Mutations in an antibody Fv directed at a Dyadobacter HMA domain-containing protein

Target, the HMA domain-containing protein (residues cited without a prefix): MVEIFKTNVEKPNQARILINLIQLTFNGYAATFDLEDCDKVLRIKSADCEICAKSVIRVIRQSGFQAEILEDENQTTTLYSTKLSSLFQ

Starting Fv (heavy chain H: and light chain L:, each numbered sequentially): VH: EVQLVQSGAEVKKPGESLRISCKGSGYNLLGYKKEWVRQMPGKGLEWMGDINPFLGIITYSPSFQGHVTISADKSISTAYLQWSSLKASDTAMYYCARWLVAADREEKYWGQGTLVTVSS VL: DIVMTQTPLSLPVTPGEPASISCKSSQSLKLPGLDEDDLTWYLQKPGQSPQLLIYWGKNLASGVPDRFSGSGSGTDFTLKISRVEAEDVGVYYCQNGLSAVKTFGQGTKLEIK

This is the structural model for those sequences.
């Protein structure tokens, strides 16, 4: 499972601290930042469980940054792939 | 355990300066925002502002902007609330607070409060 | 700033009976892109610091009895106590968590009549 967030995190050392905090707070989450992206994207991956987006947002906000859900183009791709599979059945 | 310990009660005269403190201890891996809340005698809670010690960003309620100063010393996990010139209307209980997010729940920690009395 | 309006301001209750407190915000408290409201409820018992009761509009804080519940969305929120007990006396506050300025409601004093 993957959730993607827009943030205002600017510095790599800030991102490292937040990655560590997220991974300590949420067992089984893997966090990465793309600070080259204009949206300063946070990506959360979890192999076995759903991602609690509101709790991730709380951690980021209560650390002094902003976060919101970024629309996931993968959901559109998944829907398209499912529809294509149905056509070949 | 997370604790917020505030400085002791203060009795002051109008025009005097004052700085009160809120020290966090226990879980301090990453400094969350610390908030200040005023409660005047017999009145409700009023959010005054908060500080992000990591970024140094301070947000004030419009009601308190220019009337108090919020600051922090992140090296000792301490937030401050300061007046340059106290008024009798500053008589109140002052609380600090912060969030803690755990894996399956969220918690809000509150200091014990600092009573400030400004006698005219 | 988001204005938070609580009703009633005073709530006398007979022990064992239900209680209901309304909190209305001047703007939606819903997170962008999520069906979650950043509304918090606190109880301040006599002579004590406030304590967290409910976060995200409906989640009970640790140690809060299940006779407490939160509901509502957007701008209209409700705290309910299914059976009031003597230990529930105090002042209840809602708080906006969404905006930069985290305004409180005026408070609702719950007391045993």
């Amino acid at each position: 499972m993957v959730e993607i967030f827009k943030t205002n995190v600017e510095k790599p050392n800030q991102a490292r601290i937040l990655i560590n905090l997220i991974q300590l707070t949420f067992n089984g989450y893997a966090a990465t930042f793309d600070l080259e992206d204009c949206d300063k994207v946070l990506r959360i991956k979890s192999a076995d469980c759903e991602i609690c987006a509101k709790s991730v947002i709380r951690v980021i906000r209560q650390s002094g940054f902003q976060a919101e859900i970024l629309e996931d183009e993968n959901q559109t791709t998944t829907l398209y792939s499912t529809k294509l599979s149905s056509l070949f059945q | 355990e997370v604790q917020l310990v505030q400085s002791g009660a203060e009795v002051k005269k109008p025009g005097e300066s004052l700085r009160i403190s809120c020290k966090g201890s226990g879980y301090n891996l990453l400094g969350y925002k610390k908030e200040w809340v005023r409660q005047m005698p017999g009145k409700g809670l009023e959010w005054m502002g908060d500080i992000n010690p990591f970024l140094g960003i301070i947000t004030y309620s419009p009601s308190f902007q220019g009337h108090v100063t919020i600051s922090a010393d992140k090296s000792i996990s301490t937030a401050y609330l300061q007046w340059s010139s106290l008024k009798a209307s500053d008589t109140a209980m002052y609380y600090c607070a912060r969030w803690l997010v755990a894996a399956d729940r969220e918690e809000k920690y509150w200091g014990q409060g600092t009573l400030v009395t400004v006698s005219s | 700033d988001i204005v938070m309006t609580q009703t009633p301001l005073s709530l006398p209750v007979t022990p064992g009976e239900p209680a209901s407190i309304s909190c209305k915000s001047s703007q939606s408290l819903k997170l962008p892109g999520l069906d979650e409201d950043d509304l918090t409820w606190y109880l301040q018992k006599p002579g004590q610091s406030p304590q967290l009761l409910i976060y995200w509009g409906k989640n009970l804080a640790s140690g809060v009895p299940d006779r407490f519940s939160g509901s509502g969305s957007g701008t209209d929120f409700t705290l309910k106590i299914s059976r009031v007990e003597a230990e529930d006396v105090g002042v209840y506050y809602c708080q906006n968590g969404l905006s930069a300025v985290k305004t409180f409601g005026q408070g609702t004093k719950l007391e045993i009549k």

All structures and binding effects here are computed rather than measured, and may be mistaken.

1. H:Asp104Asn neutralizes a CDR-H3 residue that has no stable contact with the target. Predicted affinity is essentially unchanged. The asparagine also stays clear, so the charge probably matters little, and the starting design remains the template.

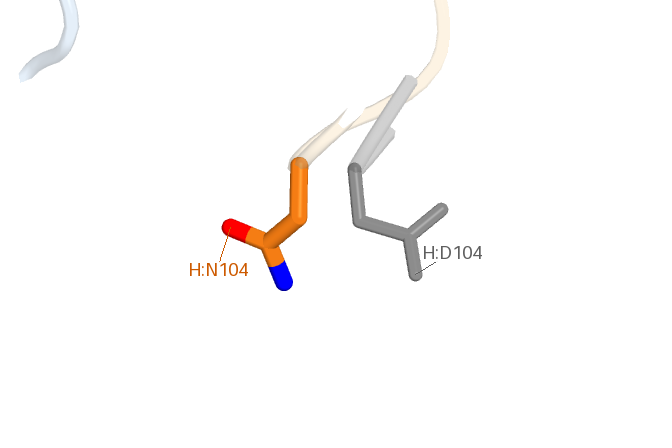
H:Asp104Asn, with no target residue near enough to draw; close-ups show old side chains in gray, new ones in orange and target residues in blue. These views use one predicted model apiece and draw its polar contacts as dashes; the discussion ignores those that don't recur across predictions.

2. H:Tyr32Phe/L:Asp38Phe alters a CDR-H1 tyrosine lying against Leu21 and Gln62, and a CDR-L1 aspartate salt-bridged to Arg58. The variant is a far poorer predicted binder and is dropped. It has no reliably modelled pose. Losing a countercharge for Arg58 is a plausible cause, though neither mutation is tested alone.

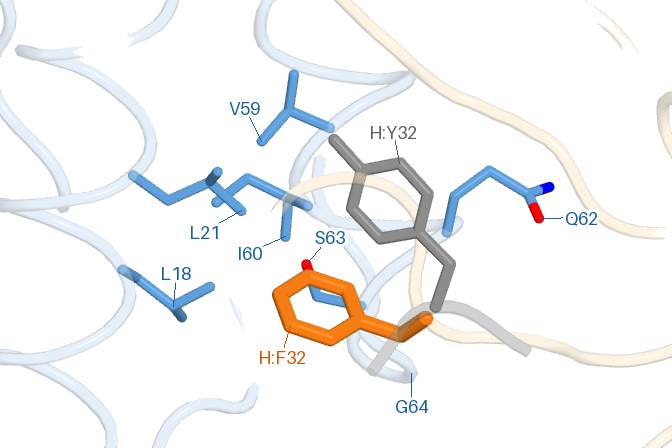
H:Tyr32Phe, laid onto the earlier pose, near Leu21, Val59 and Gln62.

3. H:Tyr32Val/H:Ala102Gly/H:Ala103Val/L:Leu34Gly changes the same tyrosine, two CDR-H3 alanines and a CDR-L1 leucine touching Ala53, Lys54 and Ile69. H:Ala102 grazes Thr25 and Phe26, while H:Ala103 forms a backbone hydrogen bond with Thr25. Predicted affinity holds level, and the template stays. H:Val32 keeps only Gln62 and L:Gly34 disengages, but H:Val103 meets Phe26 and H:Leu55 and H:Trp99 gain hydrogen bonds, perhaps offsetting the losses.

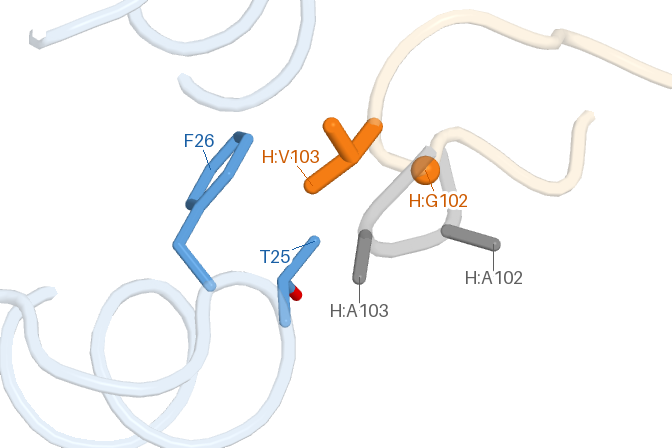
H:Ala103Val and H:Ala102Gly beside Thr25 and Phe26.

4. H:Gly31Phe adds a ring in CDR-H1, where glycine only brushes Gln62 and Ser63. This is a better predicted binder and becomes the template. The phenylalanine rests on Ile17 and Leu21, probably burying a hydrophobic helix face that glycine cannot cover.

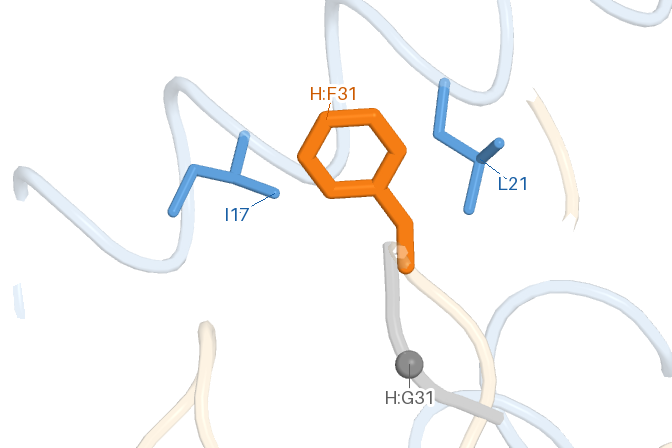
H:Gly31Phe with Ile17 and Leu21.

5. H:Phe31Leu/H:Asn52His replaces that ring and a CDR-H2 asparagine hydrogen-bonded to the Ser63 backbone. The variant is expected to be a weaker binder and is discarded. H:Leu31 reaches Leu21 but not Ile17, and H:His52 touches Ser63 without the hydrogen bond. Either loss could contribute.

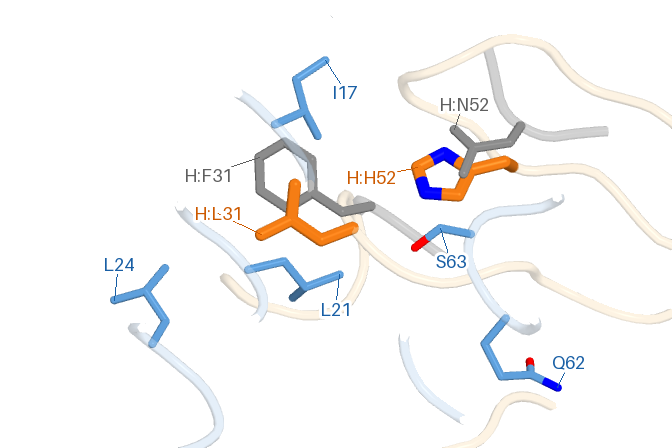
H:Phe31Leu and H:Asn52His near Ile17, Leu21 and Ser63.

6. H:Val101Trp/H:Glu106Asp enlarges a CDR-H3 valine touching Arg58 and Val59 and shortens a glutamate salt-bridged to Arg58. Predicted affinity is lower, so the template stands. Both new residues keep those partners, leaving the cause unclear. H:Ala103 loses Phe26 and L:Leu34 loses Ile69, which may reflect a shift to accommodate the tryptophan.

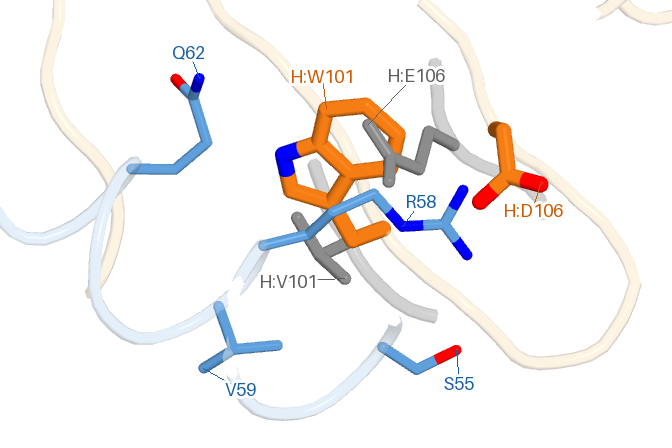
H:Val101Trp and H:Glu106Asp near Arg58 and Val59.

7. L:Trp56Glu replaces a CDR-L2 ring lying against Lys54 and Arg58. The variant is a comparable predicted binder and is not adopted. The glutamate leaves Lys54 but forms a salt bridge with Arg58, so charge pairing apparently substitutes for aromatic contact.

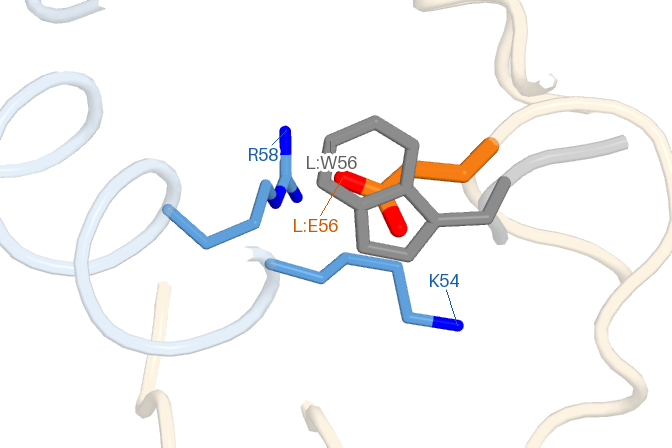
L:Trp56Glu with Lys54 and Arg58.

8. L:Ser99Glu introduces an acid in CDR-L3, where serine has only a glancing contact with Arg61. Predicted affinity hardly moves, and the template is retained. The glutamate remains peripheral and forms no salt bridge, suggesting that a nearby opposite charge is not enough.

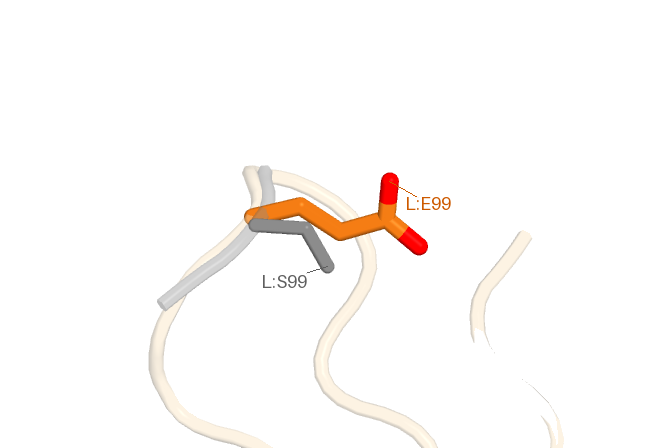
L:Ser99Glu, with no target residue near enough to draw.

9. H:Lys33His/H:Leu55His/H:Glu106Trp/L:Trp56Glu alters two partners of Arg58, along with H:Lys33 in CDR-H1, whose backbone hydrogen-bonds to that of Gln62. H:Leu55 in CDR-H2 touches Gln14, Ile17, Leu18, Ser63 and Phe65. The variant is expected to be a much weaker binder and is rejected. Its pose is too uncertain to read. Because L:Trp56Glu is tolerated alone, suspicion falls on the heavy-chain mutations or the combination.

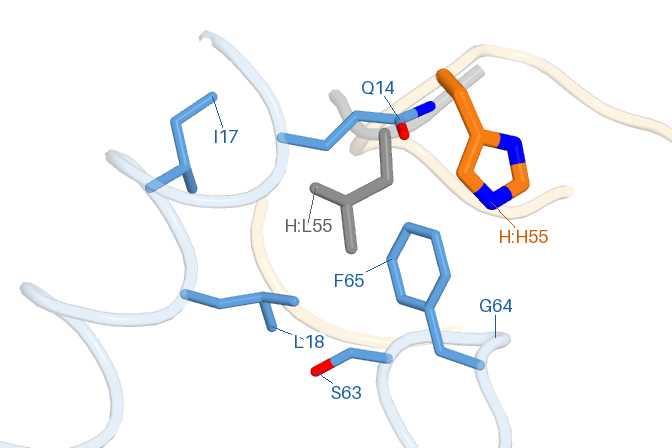
H:Leu55His near Gln14, Ile17, Leu18 and Phe65.

10. H:Tyr27Met/H:Asn28Met/H:Trp99Gln/L:Gly33His changes residues in CDR-H1, CDR-H3 and CDR-L1. The tyrosine touches Leu24 and the tryptophan Gln62; the asparagine skims Leu21, and the glycine Ile69 and Glu71. Predicted affinity is about the same, leaving the template in place. H:Met28 takes over Leu24 from H:Met27 and adds Thr25, H:Gln99 keeps Gln62, and L:His33 hydrogen-bonds to Glu68 and Glu71. Those bonds may gain little over hydration, or be offset by the other mutations.

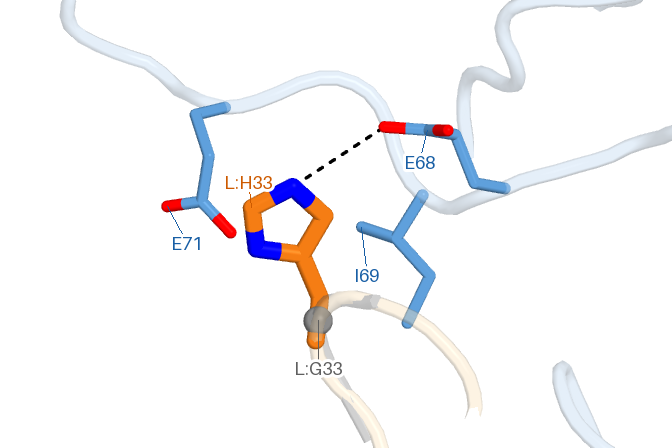
L:Gly33His with Glu68, Ile69 and Glu71.

11. H:Tyr32Lys puts a flexible cation in place of the ring contacting Leu21 and Gln62. The result, a poorer predicted binder, is set aside. The lysine loses both contacts and only grazes Val59. Since valine is tolerated here in variant 3, charge in a largely nonpolar site may matter more than the missing ring.

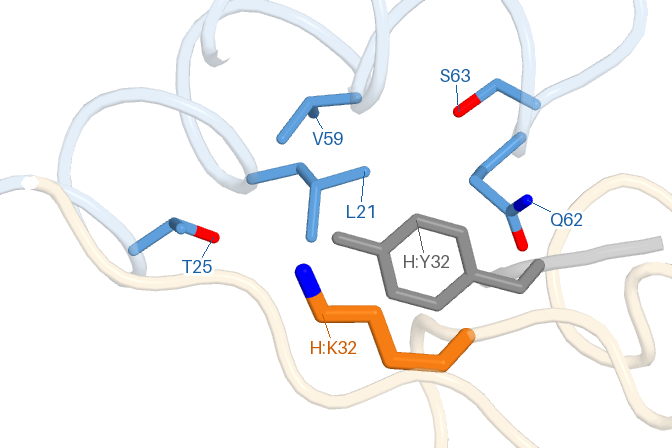
H:Tyr32Lys near Leu21, Val59 and Gln62.

12. H:Phe31Asn/H:Trp99Gly/L:Leu31Tyr/L:Leu98Trp removes the rings touching Ile17, Leu21 and Gln62. It also enlarges a CDR-L1 leucine at the fringe of Ile57 and Arg61, and a CDR-L3 leucine whose backbone hydrogen-bonds to Arg61. Predicted affinity is far lower, and the variant is abandoned. L:Trp98 keeps its bond and L:Tyr31 adds one to Arg61, but H:Asn31 sets a polar amide against Ile17 and Leu21, and H:Gly99 almost loses Gln62. Reduced hydrophobic burial plausibly outweighs the gain.

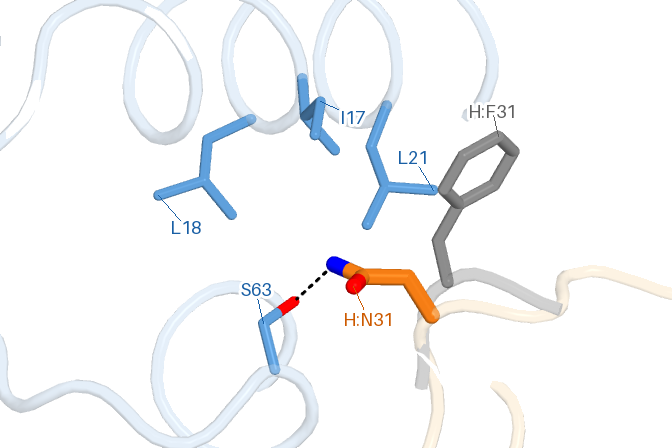
H:Phe31Asn near Ile17 and Leu21.

13. H:Lys33Gln/L:Gly33Glu/L:Thr40Arg/L:Gly97Arg changes the lysine bonded to Gln62, the glycine near Ile69 and Glu71, a CDR-L1 threonine without steady contacts, and a CDR-L3 glycine whose backbone hydrogen-bonds to Arg61. The variant is expected to be a weaker binder and is not kept. The backbone bonds to Gln62 and Arg61 disappear, L:Glu33 approaches the like-charged Glu68, and neither new arginine engages firmly. Lost bonds and repulsion may both contribute.

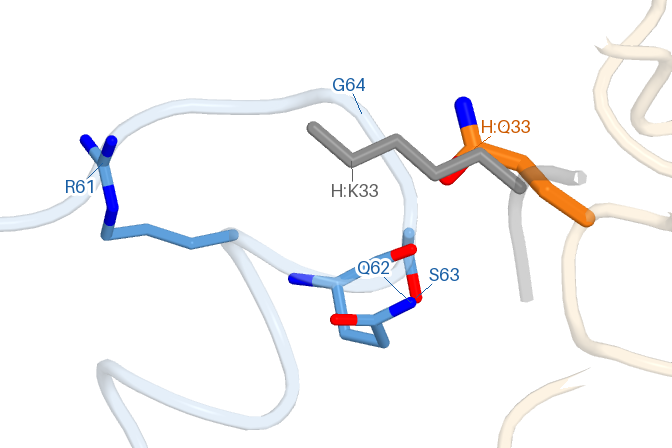
H:Lys33Gln near Arg61, Gln62, Ser63 and Gly64.

14. H:Asn28Met/H:Lys33Glu replaces the asparagine skimming Leu21 and reverses the charge of the lysine bonded to Gln62. Predicted affinity is lower, and the template persists. H:Met28 makes no lasting contact. H:Glu33 touches Gln62 without the backbone bond, while H:Asn52 loses its bond to Ser63 and H:Phe31 leaves Ile17. As H:Asn28Met is tolerated in variant 10, the glutamate is the likelier cause, perhaps by shifting the loop.

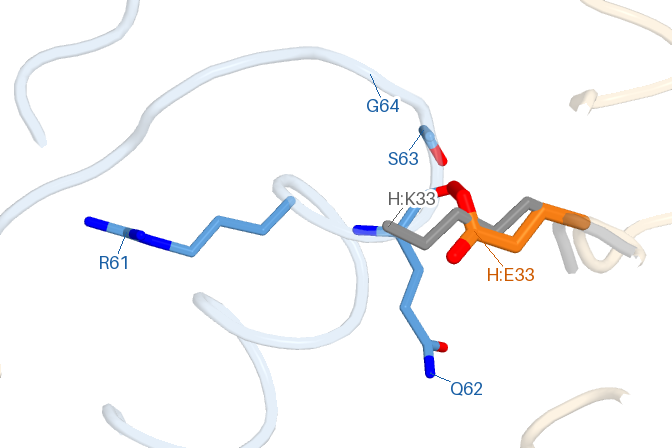
H:Lys33Glu near Gln62 and Ser63, with the old binder laid onto the new pose.

15. L:Asn59Thr changes a CDR-L2 residue in faint contact with Lys54. The variant is an equivalent predicted binder and is not carried forward. The threonine has no steady partner, suggesting that the asparagine contributes little.

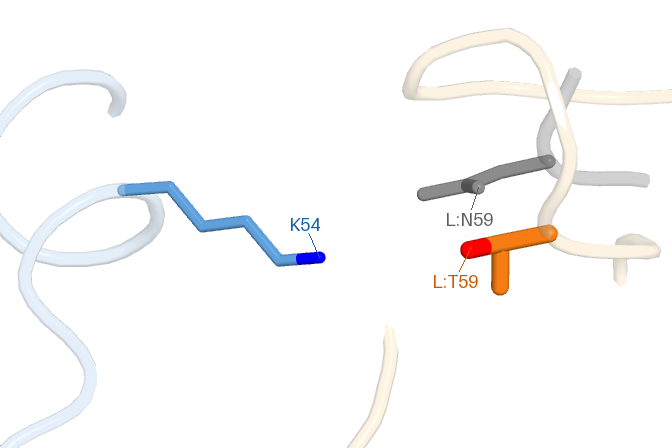
L:Asn59Thr with Lys54.

16. H:Asn52Gln/H:Ala103Arg lengthens the amide bonded to the Ser63 backbone and replaces the alanine touching Phe26. Predicted affinity is higher, and this becomes the template. H:Gln52 keeps the hydrogen bond and fits more closely against Ser63, while H:Arg103 hydrogen-bonds to the Asn27 backbone. The longer polar side chains may suit these exposed backbone groups, though their effects are not separated. Meanwhile H:Phe31 loses Leu21, and H:Leu55 loses Gln14 and Ile17.

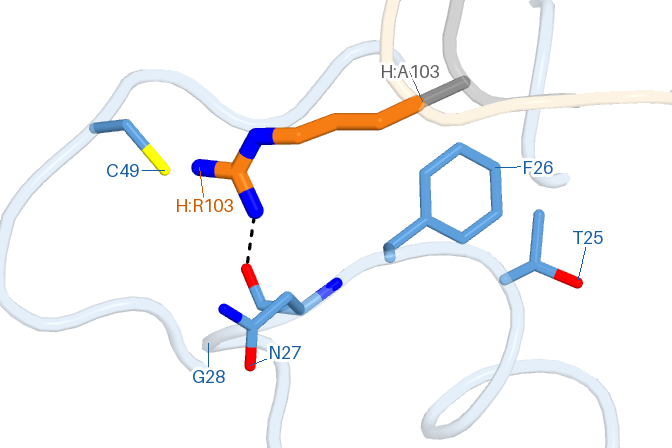
H:Ala103Arg near Thr25, Phe26 and Asn27.

17. H:Leu29Ser/H:Tyr32Phe/H:Leu55Phe/L:Asn59Asp changes a noncontacting CDR-H1 leucine, the tyrosine on Leu21 and Gln62, the leucine now touching only Phe65, and the asparagine near Lys54. The variant is expected to be a stronger binder and is adopted. H:Ser29 stays clear, H:Phe32 adds Val59, H:Phe55 spans Gln14, Ile17 and Phe65, and L:Asp59 forms a salt bridge with Lys54. Wider nonpolar contact and charge pairing may both help. The presence of H:Phe32 here also points toward L:Asp38Phe as the problem in variant 2.

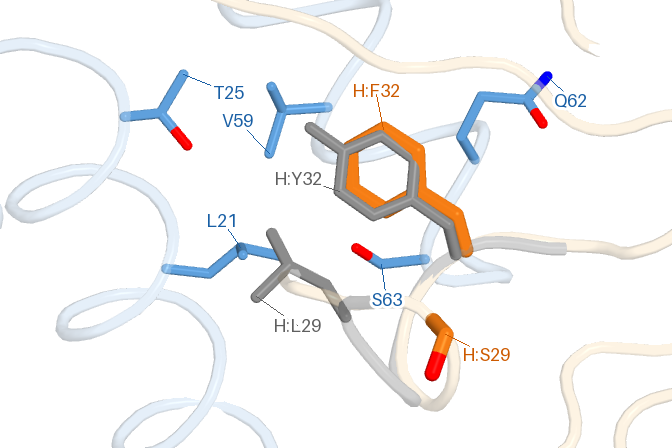
H:Tyr32Phe and H:Leu29Ser near Leu21, Val59 and Gln62.

Variant 17, which carries forward the mutations of variants 4 and 16, is the best overall and a far better predicted binder than the starting Fv: VH: EVQLVQSGAEVKKPGESLRISCKGSGYNSLFFKKEWVRQMPGKGLEWMGDIQPFFGIITYSPSFQGHVTISADKSISTAYLQWSSLKASDTAMYYCARWLVARDREEKYWGQGTLVTVSS VL: DIVMTQTPLSLPVTPGEPASISCKSSQSLKLPGLDEDDLTWYLQKPGQSPQLLIYWGKDLASGVPDRFSGSGSGTDFTLKISRVEAEDVGVYYCQNGLSAVKTFGQGTKLEIK

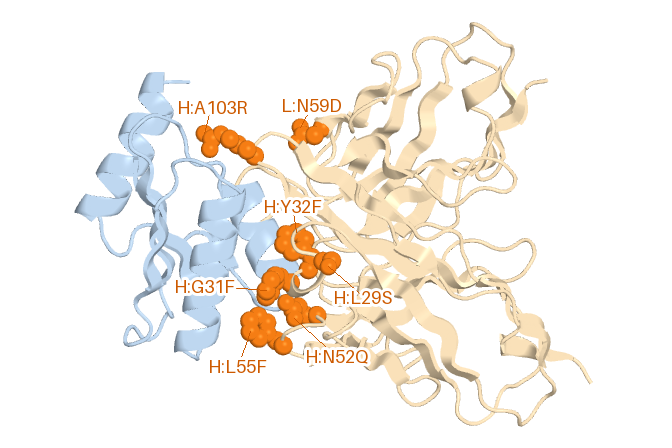
The final complex, with the target pale blue, the binder pale orange and side chains differing from the start as orange spheres.

The predictions favor hydrophobic cover for Ile17, Leu21, Val59 and Phe65, supplied by phenylalanines at H:31, H:32 and H:55. Only the gain at H:31 is isolated. Around the basic Lys54 and Arg58, they favor acids close enough to pair: L:Glu36 and L:Asp59 for the lysine, L:Asp38 and H:Glu106 for the arginine. Position L:56 accepts either tryptophan or glutamate.

The favored design also hydrogen-bonds to the target's backbone, through the main chain of H:Lys33 at Gln62, an amide at H:52 for Ser63, and H:Arg103 at Asn27. H:Trp99 and the compact H:Val101 cover the helix bearing Arg58.

The predictions disfavor lysine at H:32. Less certainly, because these mutations come in groups, they argue against replacing H:Lys33, exchanging the acids around Arg58 for aromatics, putting a polar residue at H:31, enlarging H:101, stripping H:99 to glycine or placing an acid beside Glu68. Charge changes that find no partner, as at H:104 and L:99, bring no predicted benefit.